Side-chain swaps in a nanobody directed at a DUF1476 domain-containing protein

The target was a DUF1476 domain-containing protein from Alphaproteobacteria. Its site was a helical surface on which nonpolar side chains lay among charged ones. No affinity was measured in this work: all structures and binding outcomes were computed predictions.

Target sequence: MSTFNDREDAFEAKYAHDEALKFKAQARRNKALALWAADKLGLTGADVDAYALALIEADLEEGGDQDVFRKLKADFEAKGVDVSEHRIRRTMDELLEEAVKSLKSQA

Starting nanobody (VHH, 116 residues): QLQLVESGGGLVQAGGSLRLSCTASGSSDPMGWFRQGPGKEREFVAYIILDVDLTYYADSVKGRFTISRDNAKNTLYLQMNSLKSEDTAVYYCAALVVDPRPQYVWGKGTRVTVSS

Predicted structure:
Amino acid sequence: MSTFNDREDAFEAKYAHDEALKFKAQARRNKALALWAADKLGLTGADVDAYALALIEADLEEGGDQDVFRKLKADFEAKGVDVSEHRIRRTMDELLEEAVKSLKSQA
Amino acid sequence: QLQLVESGGGLVQAGGSLRLSCTASGSSDPMGWFRQGPGKEREFVAYIILDVDLTYYADSVKGRFTISRDNAKNTLYLQMNSLKSEDTAVYYCAALVVDPRPQYVWGKGTRVTVSS
């Protein structure tokens, strides 16, 4: 019982202080986010991969996930896609949670 | 500290092929290739992120260049086919390191010269 809880607690502590694990979670989130956005933007094939890379690079800017949010909002507006700011932010949060869970299951 | 060592550069005729290698002193993901032509800024060529099964190429090299990676050997490759004079550049291997903050670690580069 304590051994299982200790392993889960150790992962959470490691995640909080390990920038490489944070980058992996963000990369997974941003690829999932690109797939979600690609359907709405009409992107297919290699263009989806290009969009995923663009989101990953935006996440590395000084603004972090705010730069990802701004890019999604601008791209949706340019294509006339009706997605609210609140929906974009919620989707970003949900996909990050899923990405972190996927890393914990591999730990 | 992560170290990257490129090899495989040289002189090649237009239309020819060349394969670049980059050996890393440790495991790193993602990795990529950049290049700097005479009098130009360093520019993106190709990128690979194995964790999310993603490769991406600059438009100028799509269909001609292939990036790949042998994780067991910590080695990144760039297969360059149908070379053009515009591909003349110093090619740099890069790894993205995010601790303490996002920055590229660069190799010293390998020179590729494409003659007409």

Residues were numbered sequentially along each chain, not by an antibody scheme. The site drew on two stretches of the target, Glu19 to Lys31 and Ala46 to Leu60. Each mutant was made from, and compared with, the best design up to that point, called the parent.

With Val98Pro, modelled binding moved downward relative to the parent. Binder Val98 had rested against target Glu19, Ala20 and Phe23, whereas the mutant could not be placed reliably. Proline restricts the backbone, and may have bent this loop away from the helix. The starting design was kept.

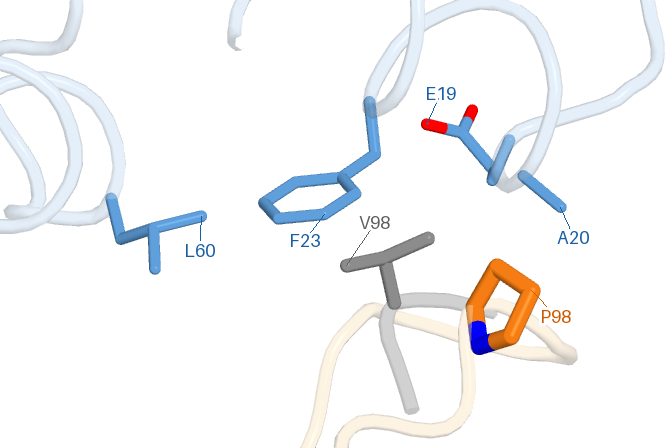
Val98Pro is laid onto the parent's pose near target Glu19, Ala20 and Phe23, with the old side chain gray, the new one orange and target residues blue. Each close-up shows one of several predicted models, with close polar atoms joined by dashes; the description keeps to bonds found in a majority of the models.

Asp51Gln + Thr55His was predicted to be strongly affinity-reducing. Binder Asp51 had formed a salt bridge with target Arg28, while Thr55 had no consistent partner. No dependable complex emerged, and the pair was dropped. Loss of the negative charge was the likelier cause, although the swaps were not separated.

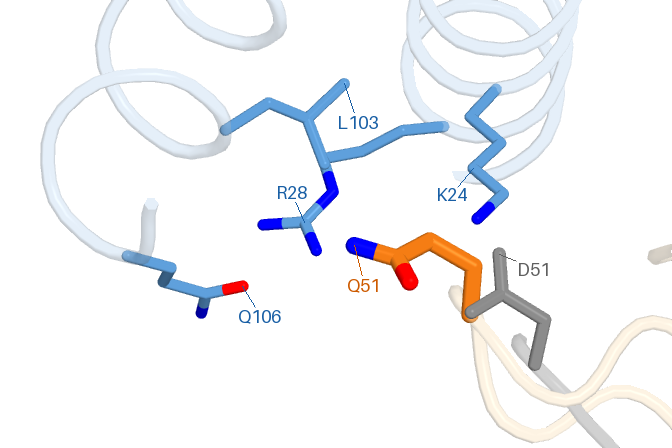
Asp51Gln is shown with target Lys24 and Arg28.

The affinity of Tyr47Thr + Tyr56Trp was estimated to be higher than the parent's. Both binder positions kept their partners: target Leu53 for residue 47, and Ala50 and Leu53 for residue 56. The broader indole may have covered this nonpolar patch better, with the smaller threonine making room, but neither swap could be credited alone. This mutant became the parent.

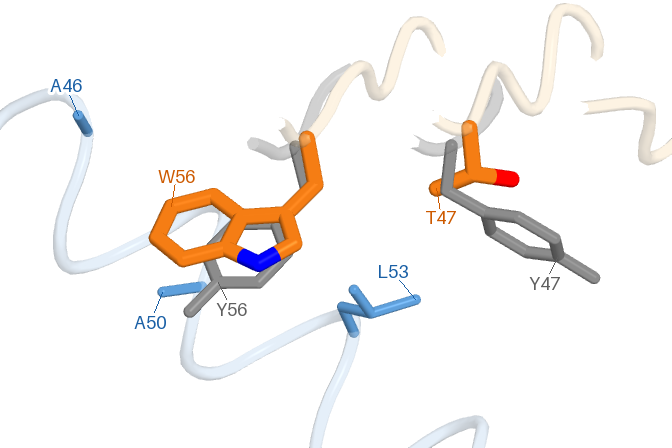
Tyr47Thr and Tyr56Trp are shown with target Ala46, Ala50 and Leu53.

Pro30Phe + Asp99Met was flagged by the model as probably leaving affinity about unchanged. Binder residue 30 exchanged target Phe23 for Leu60, Met99 lay against target Glu19 as the aspartate had, and binder Ile49 gained contact with target Ile56. The new nonpolar contacts brought no net benefit, perhaps because the swaps offset each other, and the parent was retained.

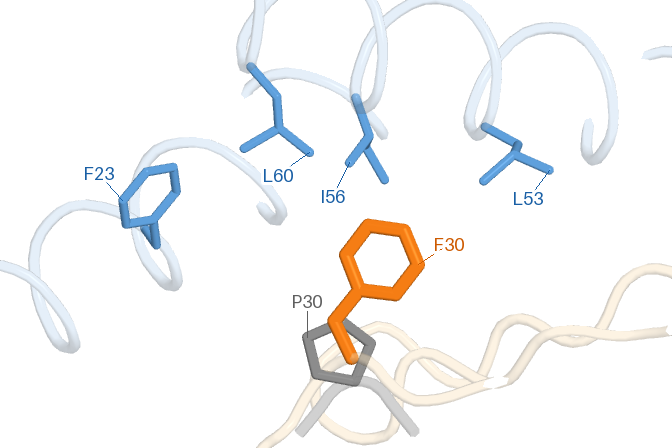
Pro30Phe in the double mutant is shown with target Phe23, Ile56 and Leu60.

Adding Pro30Phe alone was expected to make binding much tighter. Where the proline had met only target Phe23, the phenyl ring reached both Phe23 and Leu60, and binder Ile49 again met target Ile56. An aromatic ring seemed well sized to span these hydrophobic side chains. The comparison also implied that Met99 had cancelled the benefit in the preceding mutant. Phe30 was carried forward.

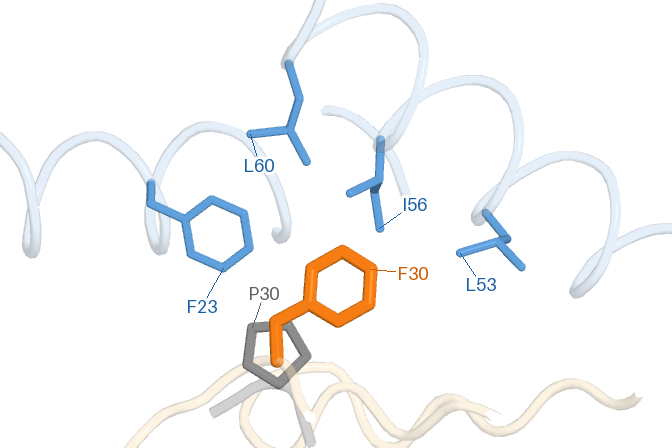
Pro30Phe is shown with target Phe23, Leu53, Ile56 and Leu60.

For Asp29Gly + Leu96Phe, the prediction was greatly reduced binding. Binder Asp29 had only grazed target Phe23 and Lys24, but Leu96 had sat against Phe23 and Leu60. The mutant had no well-defined binding mode and was set aside. A second ring may have crowded the patch occupied by binder Phe30, or glycine may have loosened the loop carrying it.

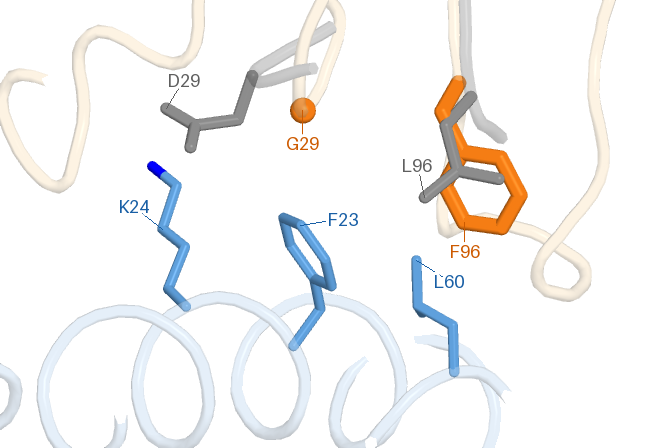
Asp29Gly and Leu96Phe are laid onto the parent's pose near target Phe23, Lys24 and Leu60.

After Asp99Gly + Gln103Thr, computed binding moved upward. Binder Asp99 had no stable contact in this parent, and Gly99 only brushed target Glu19; binder residue 103 had no regular partner before or after. The contacts therefore did not explain the gain, though a freer backbone or the removal of an acid near Glu19 might have helped. Both swaps entered the parent.

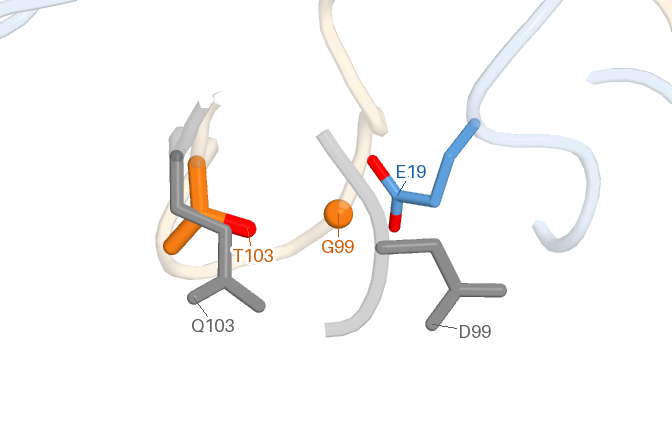
Asp99Gly and Gln103Thr are shown with target Glu19, the old binder laid onto the new pose.

Thr47Phe + Leu96Val was classed by the model as strongly affinity-reducing. Binder Thr47 had contacted target Leu53, and Leu96 had contacted Phe23 and Leu60. The mutant's position on the target was uncertain, and it was discarded. Phenylalanine may have been too bulky beside binder Trp56, or valine too short to reach the leucine's partners.

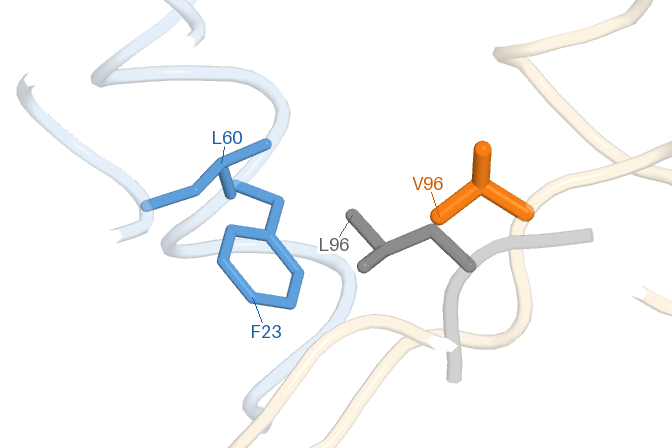
Leu96Val is shown with target Phe23 and Leu60.

When Val98Pro was made in the current background, its affinity was estimated to be close to the parent's. Binder residue 98 kept target Glu19 and traded Phe23 for Ala20, while binder Asp29 settled against target Lys24. The earlier penalty thus seemed to depend on context; possibly the neighbouring Gly99 now let the loop accommodate proline. Valine was retained.

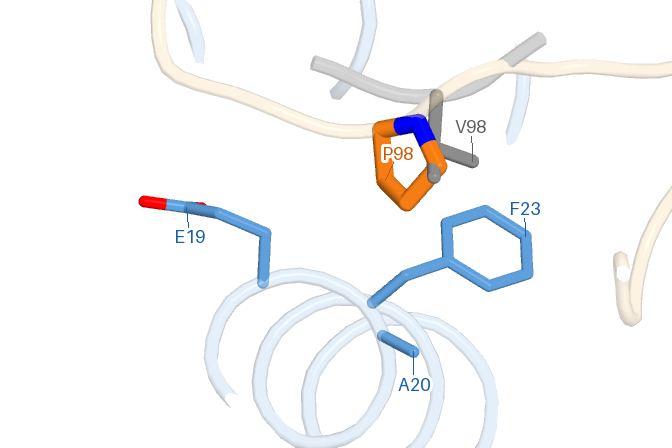
Val98Pro is shown with target Glu19, Ala20 and Phe23.

Ile49Trp + Val98Tyr was flagged for a large predicted loss of affinity. Binder Ile49 had lain against target Phe23 and Ile56, and Val98 against Glu19 and Phe23. No reliable arrangement was found for the mutant, which was not kept. Two large rings converging on Phe23 could have overfilled space suited to compact side chains, though either might have been enough.

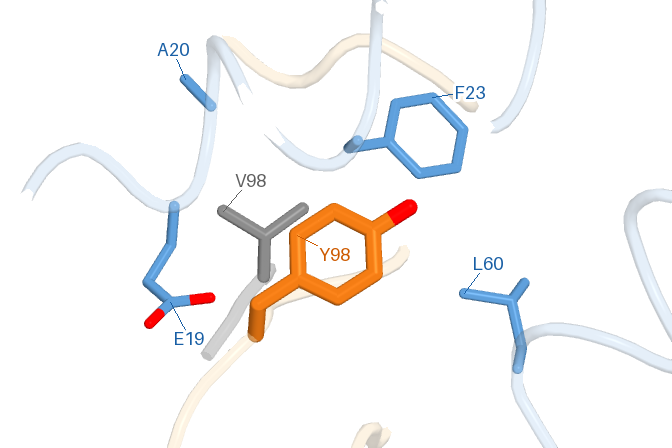
Val98Tyr is laid onto the parent's pose near target Glu19, Ala20 and Phe23.

Introducing Ile49Pro was expected to make binding much weaker. The binder's isoleucine had bridged target Phe23 and Ile56, and with proline the complex could not be modelled with confidence. Proline has less reach and lacks a backbone NH, so it may have both given up that packing and disturbed the nanobody's strand. Ile49 stayed.

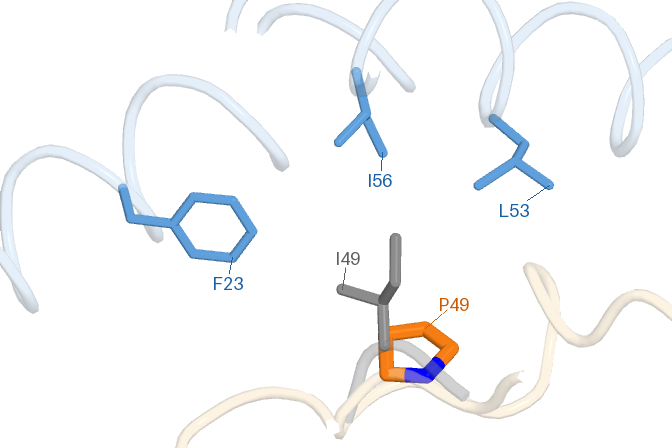
Ile49Pro is laid onto the parent's pose near target Phe23, Leu53 and Ile56.

The predicted call on Pro100Gly was reduced binding. Both binder residues made only glancing contact with target Glu19, so direct interactions offered no explanation. The proline, which was retained, may have held its loop in a shape that suited the site.

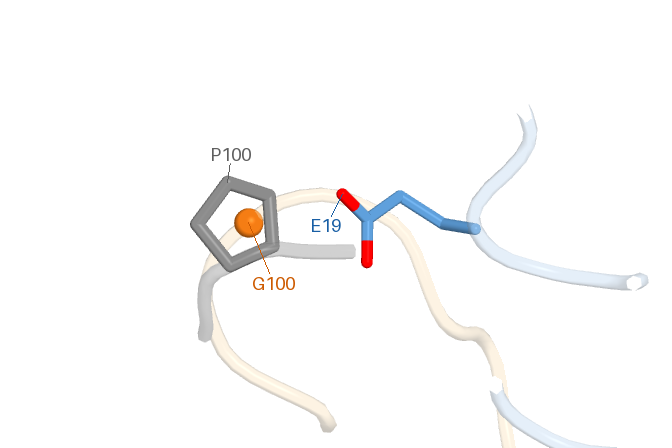
Pro100Gly is shown with target Glu19.

With Asp29Lys + Trp56Tyr, modelled binding moved sharply downward. In the parent, binder Asp29 had leaned on target Phe23, and Trp56 had covered Ala46, Ala50 and Leu53. The mutant lacked a trustworthy pose and was dropped. The new lysine might have been repelled by nearby target Lys24, and tyrosine offered less surface, but their shares were unresolved.

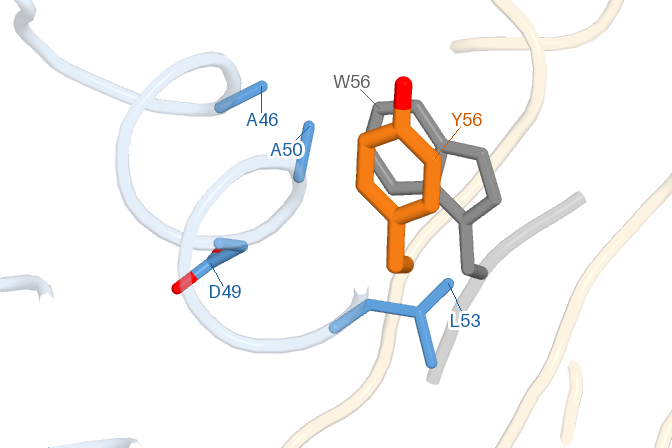
Trp56Tyr is shown with target Ala46, Ala50 and Leu53.

Asp51Thr + Leu54Tyr was computed to be strongly affinity-reducing. Binder Asp51 had lain along target Lys24 and paired with Arg28, while Leu54 had met Ala52 and Leu53. The mutant could not be positioned with any certainty, and the parent stood. Threonine cannot form a salt bridge, which suggested one cause; a poor fit of tyrosine in the leucine's place was another.

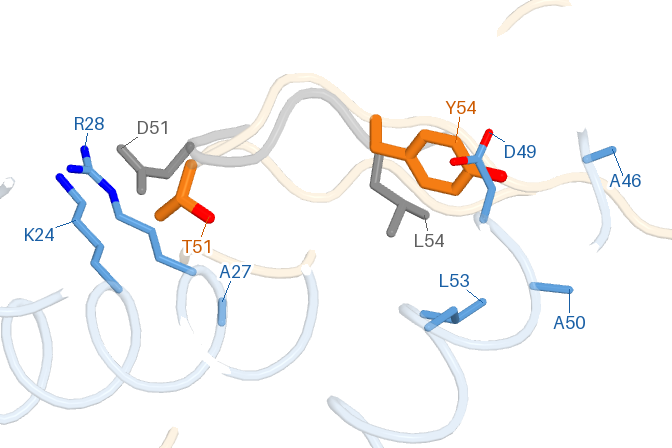
Asp51Thr and Leu54Tyr are laid onto the parent's pose near target Lys24, Arg28, Asp49 and Leu53.

The affinity of Asp51Trp + Trp56Met was estimated to be far below the parent's. Binder Trp51 rested on target Lys24 and hydrogen-bonded to its backbone, but the Arg28 salt bridge was gone. Binder Met56 kept target Ala50 and Leu53 without reaching Ala46, and binder Asp29 and Ile49 both lost target Phe23. The new hydrogen bond apparently could not repay these losses, and neither swap was kept.

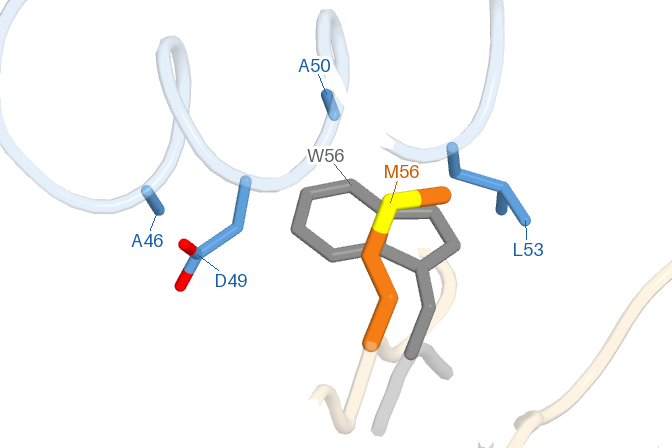
Trp56Met is shown with target Ala46, Ala50 and Leu53.

Phe30Leu + Pro102Thr was flagged for a large drop in predicted affinity. Binder Phe30 had spanned target Phe23, Leu53 and Leu60, whereas leucine reached only Phe23. Binder Thr102 did not maintain the proline's contact with target Leu60, and binder Trp56 lost target Ala46. Both swaps withdrew cover from Leu60, a plausible source of the drop. The parent was unchanged.

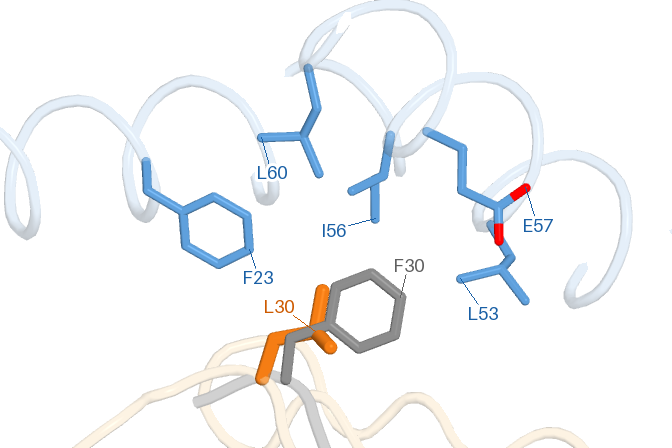
Phe30Leu is shown with target Phe23, Leu53 and Leu60.

Adding Trp56Tyr + Pro102Ala was expected to make little difference to binding. Binder Tyr56 held target Ala50 and Leu53 but not Ala46, and Ala102 only skimmed target Leu60, where the proline had packed. These contacts therefore appeared dispensable, which pointed toward Lys29 and Leu30 as the main liabilities in the earlier pairs, without proving it. The mutant was not adopted.

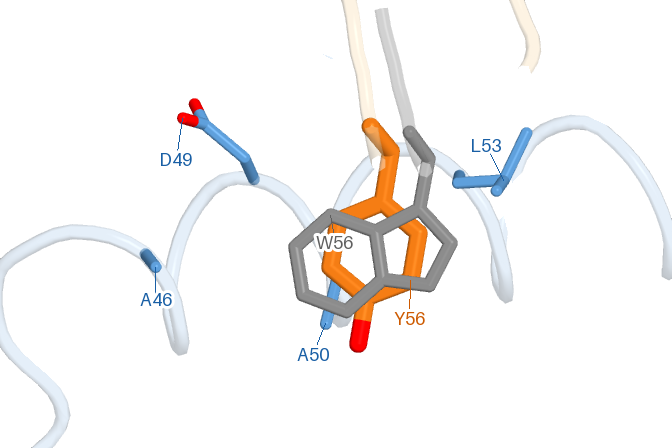
Trp56Tyr is shown with target Ala46, Asp49, Ala50 and Leu53.

For Gly99Asn, the prediction was greatly reduced binding. Binder Gly99 had lightly touched target Glu19 and the asparagine had no lasting contact, too small a change to explain the result. Because uncharged asparagine and methionine had both fared poorly here, a need for glycine's small size or backbone freedom seemed likelier than charge repulsion alone. Gly99 was kept.

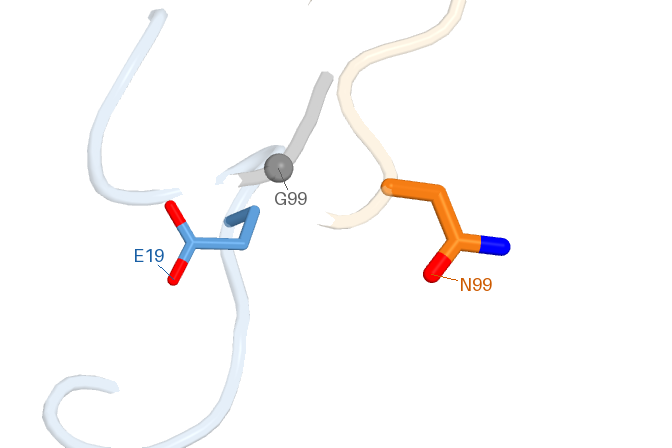
Gly99Asn is shown with target Glu19.

The best design overall carried Pro30Phe + Tyr47Thr + Tyr56Trp + Asp99Gly + Gln103Thr. It was predicted to bind far better than the start, and its interface was modelled with confidence.

Final sequence: QLQLVESGGGLVQAGGSLRLSCTASGSSDFMGWFRQGPGKEREFVATIILDVDLTWYADSVKGRFTISRDNAKNTLYLQMNSLKSEDTAVYYCAALVVGPRPTYVWGKGTRVTVSS

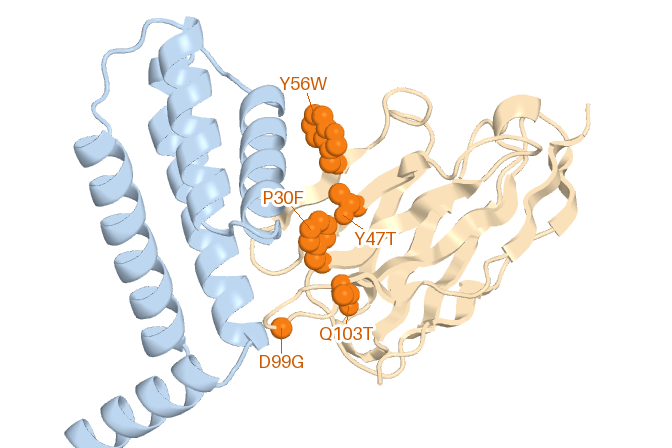
The final complex is shown with the target pale blue, the binder pale orange and the side chains that differ from the start as orange spheres.

Taken together, the predictions favored close hydrophobic cover of target Phe23, Leu53, Ile56 and Leu60. The clearest single gain came from phenylalanine at binder position 30, which shared that surface with aliphatic Ile49, Leu96 and Val98. Around target Ala50 and Leu53, they favored an aromatic residue at binder position 56, with tyrosine apparently able to stand in for tryptophan, alongside a small Thr47 and Leu54. At the basic edge of the site, they favored aspartate at binder position 51 opposite target Arg28; every mutant lacking it fared far worse, although each carried a second swap. Binder Val52, which packed against target Ala27, Arg28 and Lys31 and made a backbone hydrogen bond to Lys31, was never varied. Binder Gly99 and Pro100 were preferred despite minimal contact, probably for loop shape.

In the binder, the predictions argued directly against proline at 49, asparagine or methionine at 99 and glycine at 100, while proline at 98 was tolerated only in the later background. On the less certain evidence of paired swaps, they also disfavored lysine at 29, a smaller side chain at 30, valine at 96 and bulky rings at 47, 49, 54, 96 or 98.